Target, the Vibrio ribosome-associated translation inhibitor RaiA: MKVNMTGKNIELTSAIRAHIESKFKKLEKWQVDIISCQATISEEPNKQKKIEAVISVPKGQLIASASQEDLYAAINEVEQKLERQLNKLRHKPSARRAEKPELEPVE

Starting binder, a nanobody: QVQLQESGGGLVAAGGSLRLSCAASGNVSSILRSGWYRQAPGKERELVASIATGGGTAYADSVKGRFTISRDNAKNTVYLAMASLKPEDTAVYYCAASDSYIVYGGGLDEDDYDYWGQGTQVTVSS

Computed backbone of the complex, before any changes:
Amino acid sequence: MKVNMTGKNIELTSAIRAHIESKFKKLEKWQVDIISCQATISEEPNKQKKIEAVISVPKGQLIASASQEDLYAAINEVEQKLERQLNKLRHKPSARRAEKPELEPVE
Amino acid sequence: QVQLQESGGGLVAAGGSLRLSCAASGNVSSILRSGWYRQAPGKERELVASIATGGGTAYADSVKGRFTISRDNAKNTVYLAMASLKPEDTAVYYCAASDSYIVYGGGLDEDDYDYWGQGTQVTVSS
């Protein structure tokens, strides 16, 4: 899977790019047509590294973000969040005005 | 982990105004979407307003033109400015936030919020 990457205040080395592509390749198993992947990687105050990902699919977009001191950990976290979102997308009714499932607070 | 704390609730006369605040702490830089929900006695919890970090907003029809959601990034705080309050606005108001969301079917249809506040009571008297 090709991931379009942008760095803000951070150099995207070939090792970083390879890790993102390897992790995001796991998203292909969810059998959802992925039109494009965008990842924005930035360094933030207090040594935090942030990654924001936008996944385009035929009926919408999945957006997820993670921030950690270890960039590789943030990449792993955002990939896991996108997997949860892909799983939810697979269980949604087909395209119509559909109301969202009711919120269920953690408890 | 993200913690949310609401404030600004209380008793107000019909036609009056309140501003609710939701202060976020913890790993706040990952928050992509925030929202306000409310639950009146005997009713289901409903979305009132939401805001994404890109600036998009959504409002329930019952509050359009009277309520405004906004965000102060410097304070990591989301506000709900409520004007022209009516007795039917009486409810517990909950702040919610998420570090992910889905845009589906042309709108911000994904209400899968991961973090919730404890709620603040708003009571509008006749």
């Amino acid at each position: 899977m090709k991931v379009n990457m942008t760095g803000k205040n951070i150099e995207l080395t070939s090792a970083i790019r390879a890790h993102i592509e390897s992790k995001f390749k796991k998203l292909e198993k969810w059998q959802v047509d992925i039109i494009s992947c965008q990842a924005t990687i930035s360094e933030e105050p207090n040594k935090q590294k942030k990654i924001e990902a936008v996944i385009s699919v035929p009926k919408g977009q999945l957006i997820a973000s993670a921030s950690q001191e270890d960039l590789y950990a943030a990449i792993n976290e955002v990939e896991q969040k996108l997997e949860r979102q892909l799983n939810k997308l697979r269980h949604k009714p087909s395209a119509r005005r559909a109301e969202k499932p009711e919120l269920e607070p953690v408890e | 982990q993200v913690q949310l704390q609401e404030s600004g609730g209380g008793l107000v006369a019909a036609g009056g105004s309140l501003r609710l605040s939701c202060a976020a702490s913890g790993n706040v830089s990952s928050i992509l979407r925030s929202g306000w929900y409310r639950q009146a006695p005997g009713k289901e919890r409903e979305l009132v307003a939401s805001i994404a970090t890109g600036g998009g907003t959504a409002y329930a029809d019952s509050v359009k033109g009277r309520f405004t959601i906004s965000r102060d990034n410097a304070k990591n705080t989301v506000y709900l400015a409520m004007a022209s309050l009516k007795p039917e606005d009486t409810a517990v108001y909950y702040c919610a936030a998420s570090d992910s969301y889905i845009v589906y079917g042309g709108g911000l249809d994904e209400d899968d919020y991961d973090y919730w506040g404890q709620g603040t009571q708003v009571t509008v008297s006749s």

The site spans target strand residues, including Q61 to S67, helix residues from E77 to L89, and loop residues such as K59. The binder's CDR3 pairs backbone to backbone with that strand, while CDR1 lies against its S67 end. Numbering is sequential along each chain, not an antibody scheme. All structures and outcomes here are computed, and none has been measured.

Trial 1. What does N27A/Y101R do to the starting design?

Result: The predicted effect is strongly negative, and no reliable pose emerges. Binder N27 had hydrogen-bonded to the backbone of target S67, which alanine's side chain cannot do. Binder Y101 had rested against target I63 and paired with its backbone, and arginine brings a charge to that nonpolar contact. Either change could be responsible.

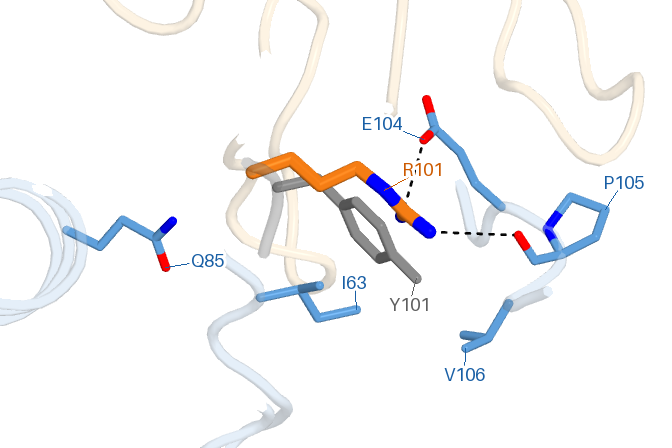
Y101R near target I63 and Q85, with the old side chain gray, the new one orange and target residues blue. Throughout, dashed lines are the polar contacts of just the one model drawn; a bond that most other predictions lack is treated as absent in the text.

Trial 2. How does Y101F/V103S fare?

Result: It underperforms badly in silico, with no dependable pose. Binder residues 101 and 103 had formed backbone hydrogen bonds with target I63 and Q61. Phenylalanine removes only a hydroxyl, while serine favors a strand less than valine does. Weaker pairing is plausible, but the two changes cannot be separated.

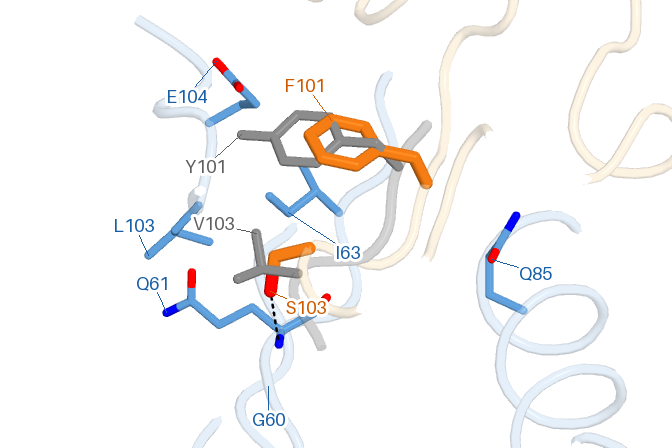
Y101F/V103S with target G60, Q61 and I63.

Trial 3. What follows from Y104R?

Result: The predicted effect is negative. Binder Y104 lay against target K59 and L89, whereas arginine only grazes them and target K88 and K92. Binder D111 gains a salt bridge to target K92, but binder G105 loses its backbone bond to target K59. The ring probably supplies packing that a flexible, charged chain cannot.

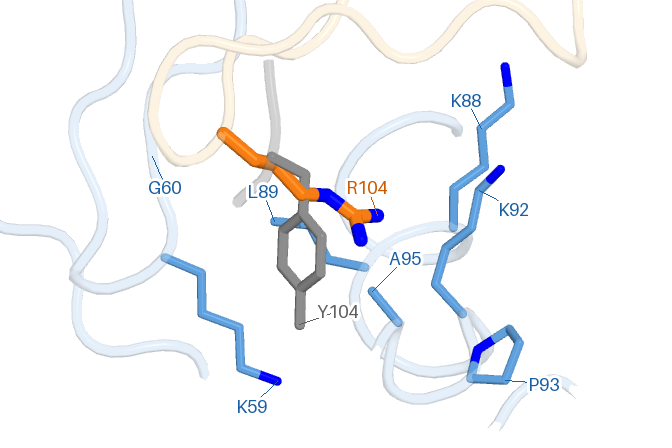
Y104R among target K59, K88, L89 and K92.

Trial 4. What happens with L32A/D109P?

Result: The pair falls far behind the best design so far in silico, and its placement is uncertain. Binder L32 had covered target I63, A64 and S65, and alanine offers much less surface. Binder D109 had no stable contact, though proline could constrain CDR3. Neither change is isolated.

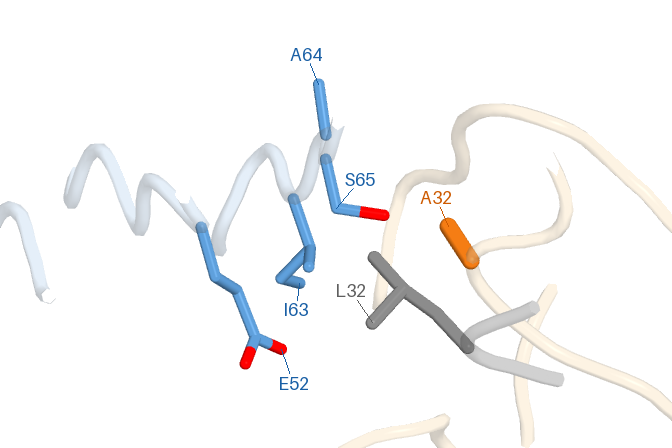
L32A beside target I63, A64 and S65.

Trial 5. And L32Y on its own?

Result: The predicted effect is sharply negative, with no trustworthy pose. Tyrosine is longer, flatter and more polar than leucine, and may not fit where the binder meets target I63 to S65. A medium aliphatic side chain seems to suit this spot.

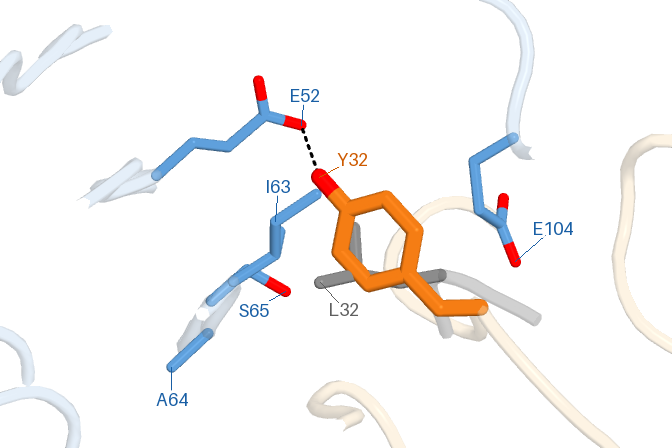
L32Y with target E52, I63, A64 and S65.

Trial 6. How does Y104E compare with the best design so far?

Result: It underperforms heavily in silico, leaving no convincing pose. Glutamate might seem a natural partner for target K59, but the binder's tyrosine also covered nonpolar target L89. As with arginine, a charge appears to be a poor substitute for the ring.

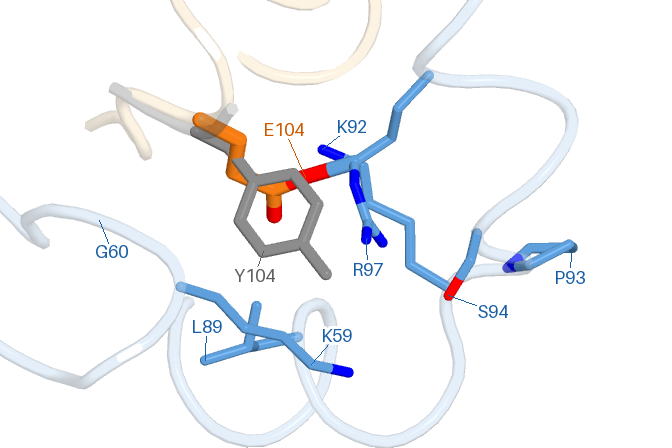
Y104E near target K59, L89 and K92.

Trial 7. What is the effect of D111I?

Result: The prediction is strongly negative, and the binder finds no clear placement. Binder D111 had no lasting contact with the target, so the contacts do not explain this. An effect on the shape or charge of CDR3 is possible.

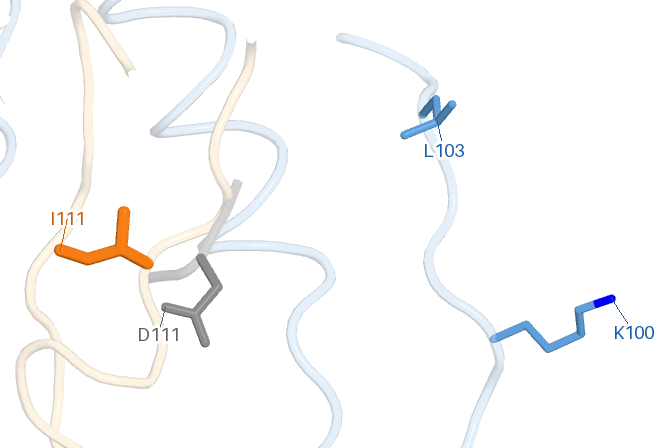
D111I with target K100 and L103.

Trial 8. What does D99W do?

Result: It underperforms by a wide margin in silico, without a reliable pose. Binder D99 had paired with the backbone of target S65 and formed a salt bridge with target K81, despite lying near the like-charged target E77. Tryptophan cannot form that bridge, and its bulk may also disturb the pairing.

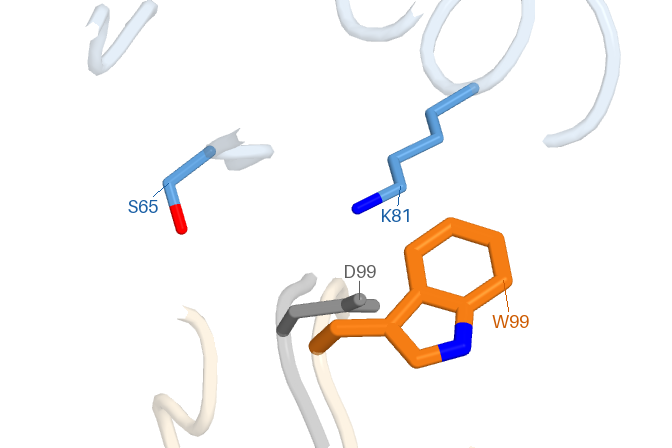
D99W beside target S65 and K81.

Trial 9. How does Y101T/Y104F perform?

Result: The predicted effect is strongly negative, and no pose is credible. Threonine shortens the binder side chain that lay on target I63. Phenylalanine keeps the ring that met target K59 and L89, making it the milder change chemically, but this trial cannot apportion the loss.

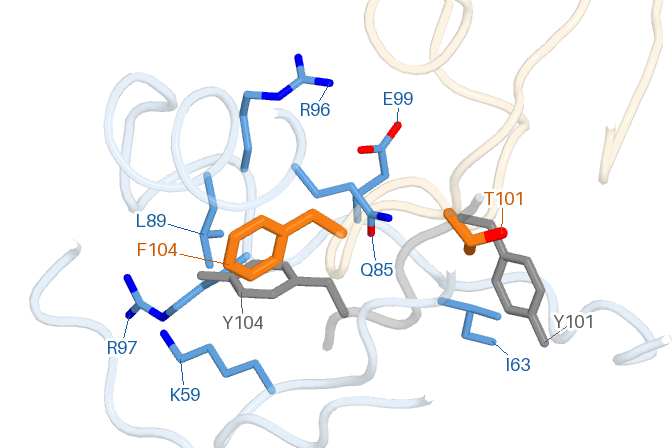
Y101T/Y104F with target K59, I63, Q85 and L89.

Trial 10. What about Y101L/D109G?

Result: This pair also underperforms severely in silico, with its pose unresolved. Leucine is hydrophobic, but differs in shape from the tyrosine that met target I63. Glycine at binder 109 removes no steady contact, yet may loosen the loop. Either or both could matter.

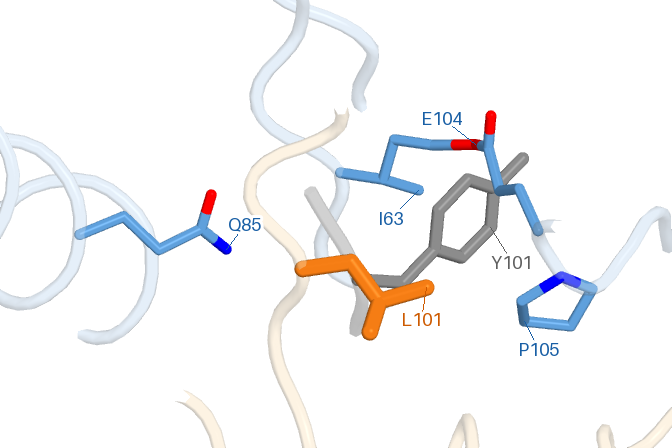
Y101L near target I63 and Q85.

Trial 11. What comes of Y101T/I102R?

Result: A large negative effect is predicted, again without a dependable pose. Besides the loss of the ring at binder 101, arginine replaces an isoleucine that touched target L62 and Q85. Its charge may be unwelcome near target K88, although that change is not tested alone.

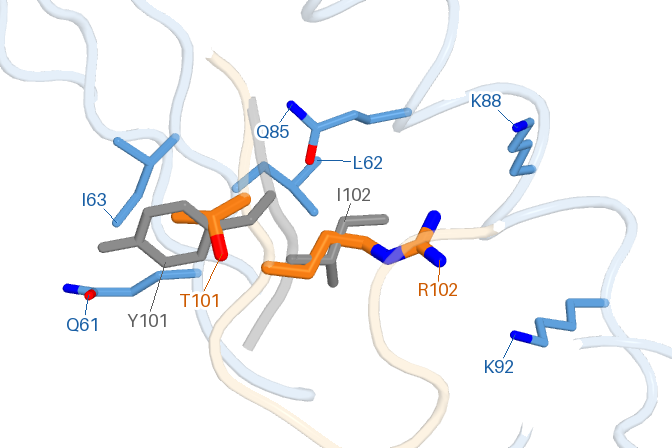
Y101T/I102R with target L62, I63, Q85 and K88.

Trial 12. How does I102Y fare?

Result: It underperforms in silico. Where isoleucine touched target L62 and Q85, tyrosine reaches target G60, Q61, L62 and L89 and hydrogen-bonds to the backbone of target K59. The pose shifts: binder S100 meets target K81 and binder D111 bonds to target K88, but binder Y104 leaves target L89. The larger ring may displace a useful neighbor, so new contacts need not mean a better design.

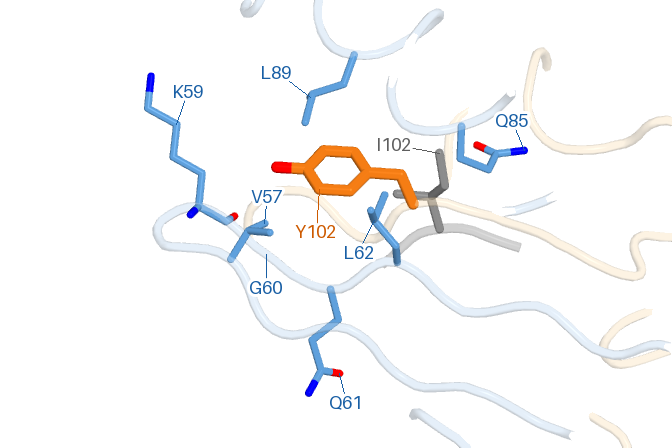
I102Y among target K59, G60, Q61, L62 and L89.

Trial 13. What does Y101D do by itself?

Result: The predicted effect is negative. Aspartate keeps both the backbone pairing and the packing with target I63, but the binder shifts. Its S30 gains a bond to target S65 and its Y104 meets target G60, while its S100 leaves target A64 and its G105 loses target K59. Tyrosine is thus not required for pairing, though it may help seat the loop.

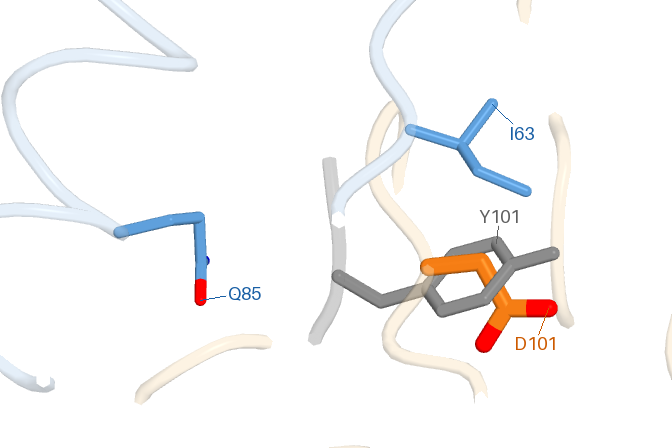
Y101D with target I63 and Q85.

Trial 14. What happens with N27L/V103L?

Result: The design underperforms greatly in silico and has no settled pose. Leucine at binder 27 cannot reproduce the side-chain hydrogen bond to target S67. At binder 103, it removes valine's strand-favoring branching opposite target Q61. Their separate effects are unknown.

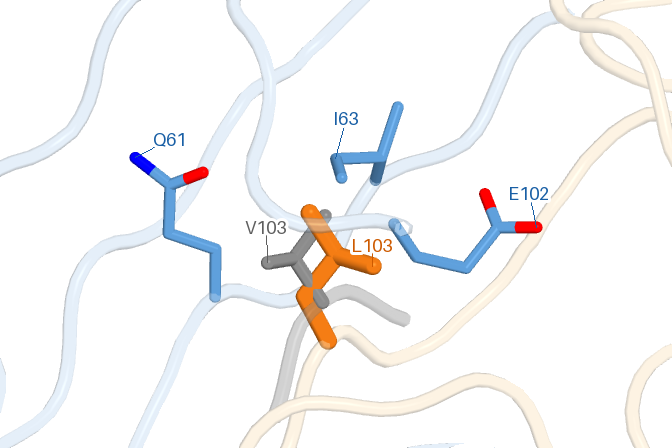
V103L beside target Q61 and I63.

Trial 15. How does Y104Q compare?

Result: Its predicted effect is negative. Glutamine only brushes target K59 and G60, giving up the tyrosine's contact with target L89. The pose moves, and binder G105 loses its backbone bond to target K59. Since a neutral replacement also suffers, the missing ring is a likelier common cause than charge.

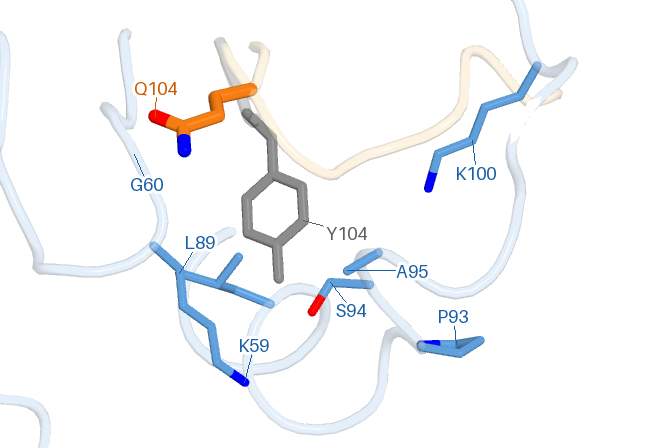
Y104Q near target K59, G60 and L89.

Trial 16. What is the effect of A58N/G107I?

Result: The pair outperforms the starting design in silico and is carried forward as the best design so far. Neither binder position, 58 in CDR2 or 107 in CDR3, contacts the target steadily before or after, so the contacts do not account for the gain. Replacing glycine might stiffen CDR3, but neither change can be credited alone.

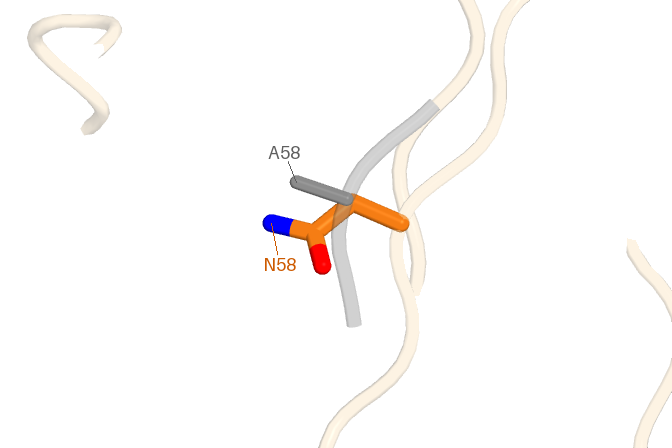
A58N, with no target residue close enough to be drawn.

Trial 17. With A58N/G107I in place, what does S29G/Y104F do?

Result: The predicted effect is about neutral, and the changes are not kept. Glycine at binder 29 retains the backbone bond to target K50 but loses serine's bond to target S67. Phenylalanine still lies against target K59 and L89. Unless the changes offset each other, both hydroxyls seem dispensable. That points toward Y101T in trial 9, although the background differs.

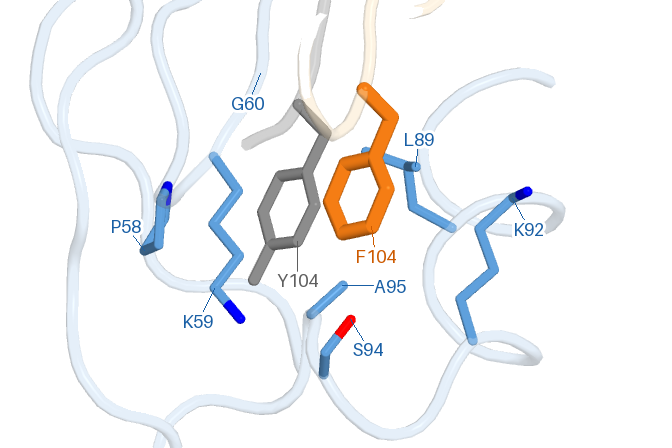
Y104F with target K59, G60 and L89.

Trial 18. What does I102N do to the best design so far?

Result: It outperforms that design in silico and is kept. Isoleucine had been touching target L62, Q85 and K88. Asparagine stays against L62 and hydrogen-bonds to Q85, and binder D112 gains a bond to target Q85 too. A compact amide seems to suit this partly polar spot, offering a hydrogen bond without tyrosine's bulk.

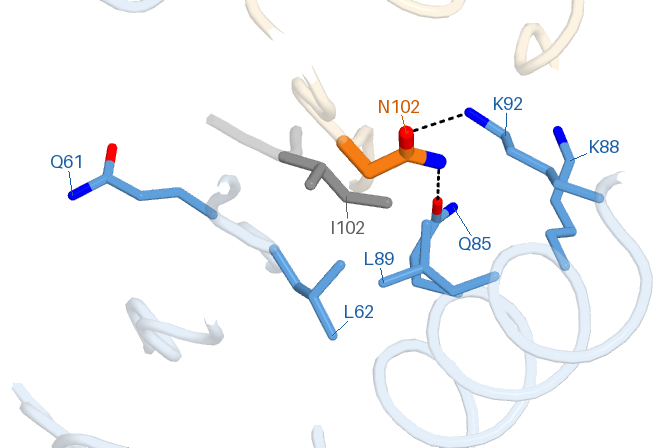
I102N among target L62, Q85 and K88.

The best design overall carries A58N/I102N/G107I: QVQLQESGGGLVAAGGSLRLSCAASGNVSSILRSGWYRQAPGKERELVASIATGGGTNYADSVKGRFTISRDNAKNTVYLAMASLKPEDTAVYYCAASDSYNVYGGILDEDDYDYWGQGTQVTVSS

It far outperforms the starting design in silico, though its predicted interface is only moderately certain.

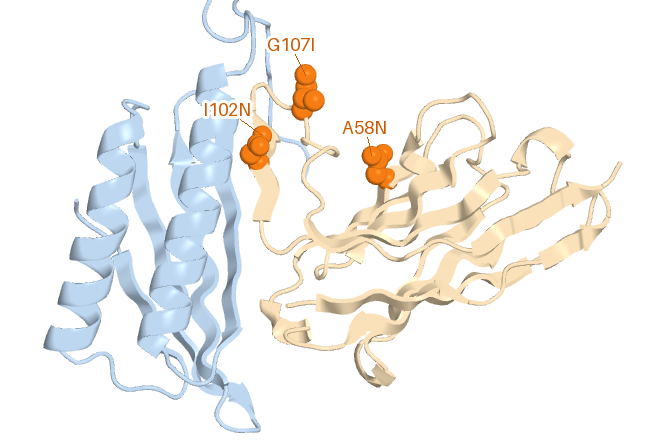
The final complex, with the target pale blue, the binder pale orange and the side chains that differ from the start as orange spheres.

The predictions favor a binder whose CDR3 extends the target's sheet, with the backbones of binder 99, 101, 103 and 105 bonded to target S65, I63, Q61 and K59. Along that stretch they favor aspartate at 99 for target K81, tyrosine at 101 over target I63, a small amide at 102 for target Q85, and an aromatic ring at 104 against target K59 and L89. In CDR1, leucine suits position 32. Binder N27 and V103 are reasonable to retain, though they were only changed alongside other residues.

The target's basic helix is met by acidic binder residues: in the final model, D109 and D112 form salt bridges with target K88, and D114 with target R84. The predictions also favor keeping binder D111 and the N58/I107 pair, for reasons the contacts leave open. They disfavor bulky aromatics at binder 32, 99 and 102, aspartate at 101, and a flexible polar or charged side chain in place of the ring at 104.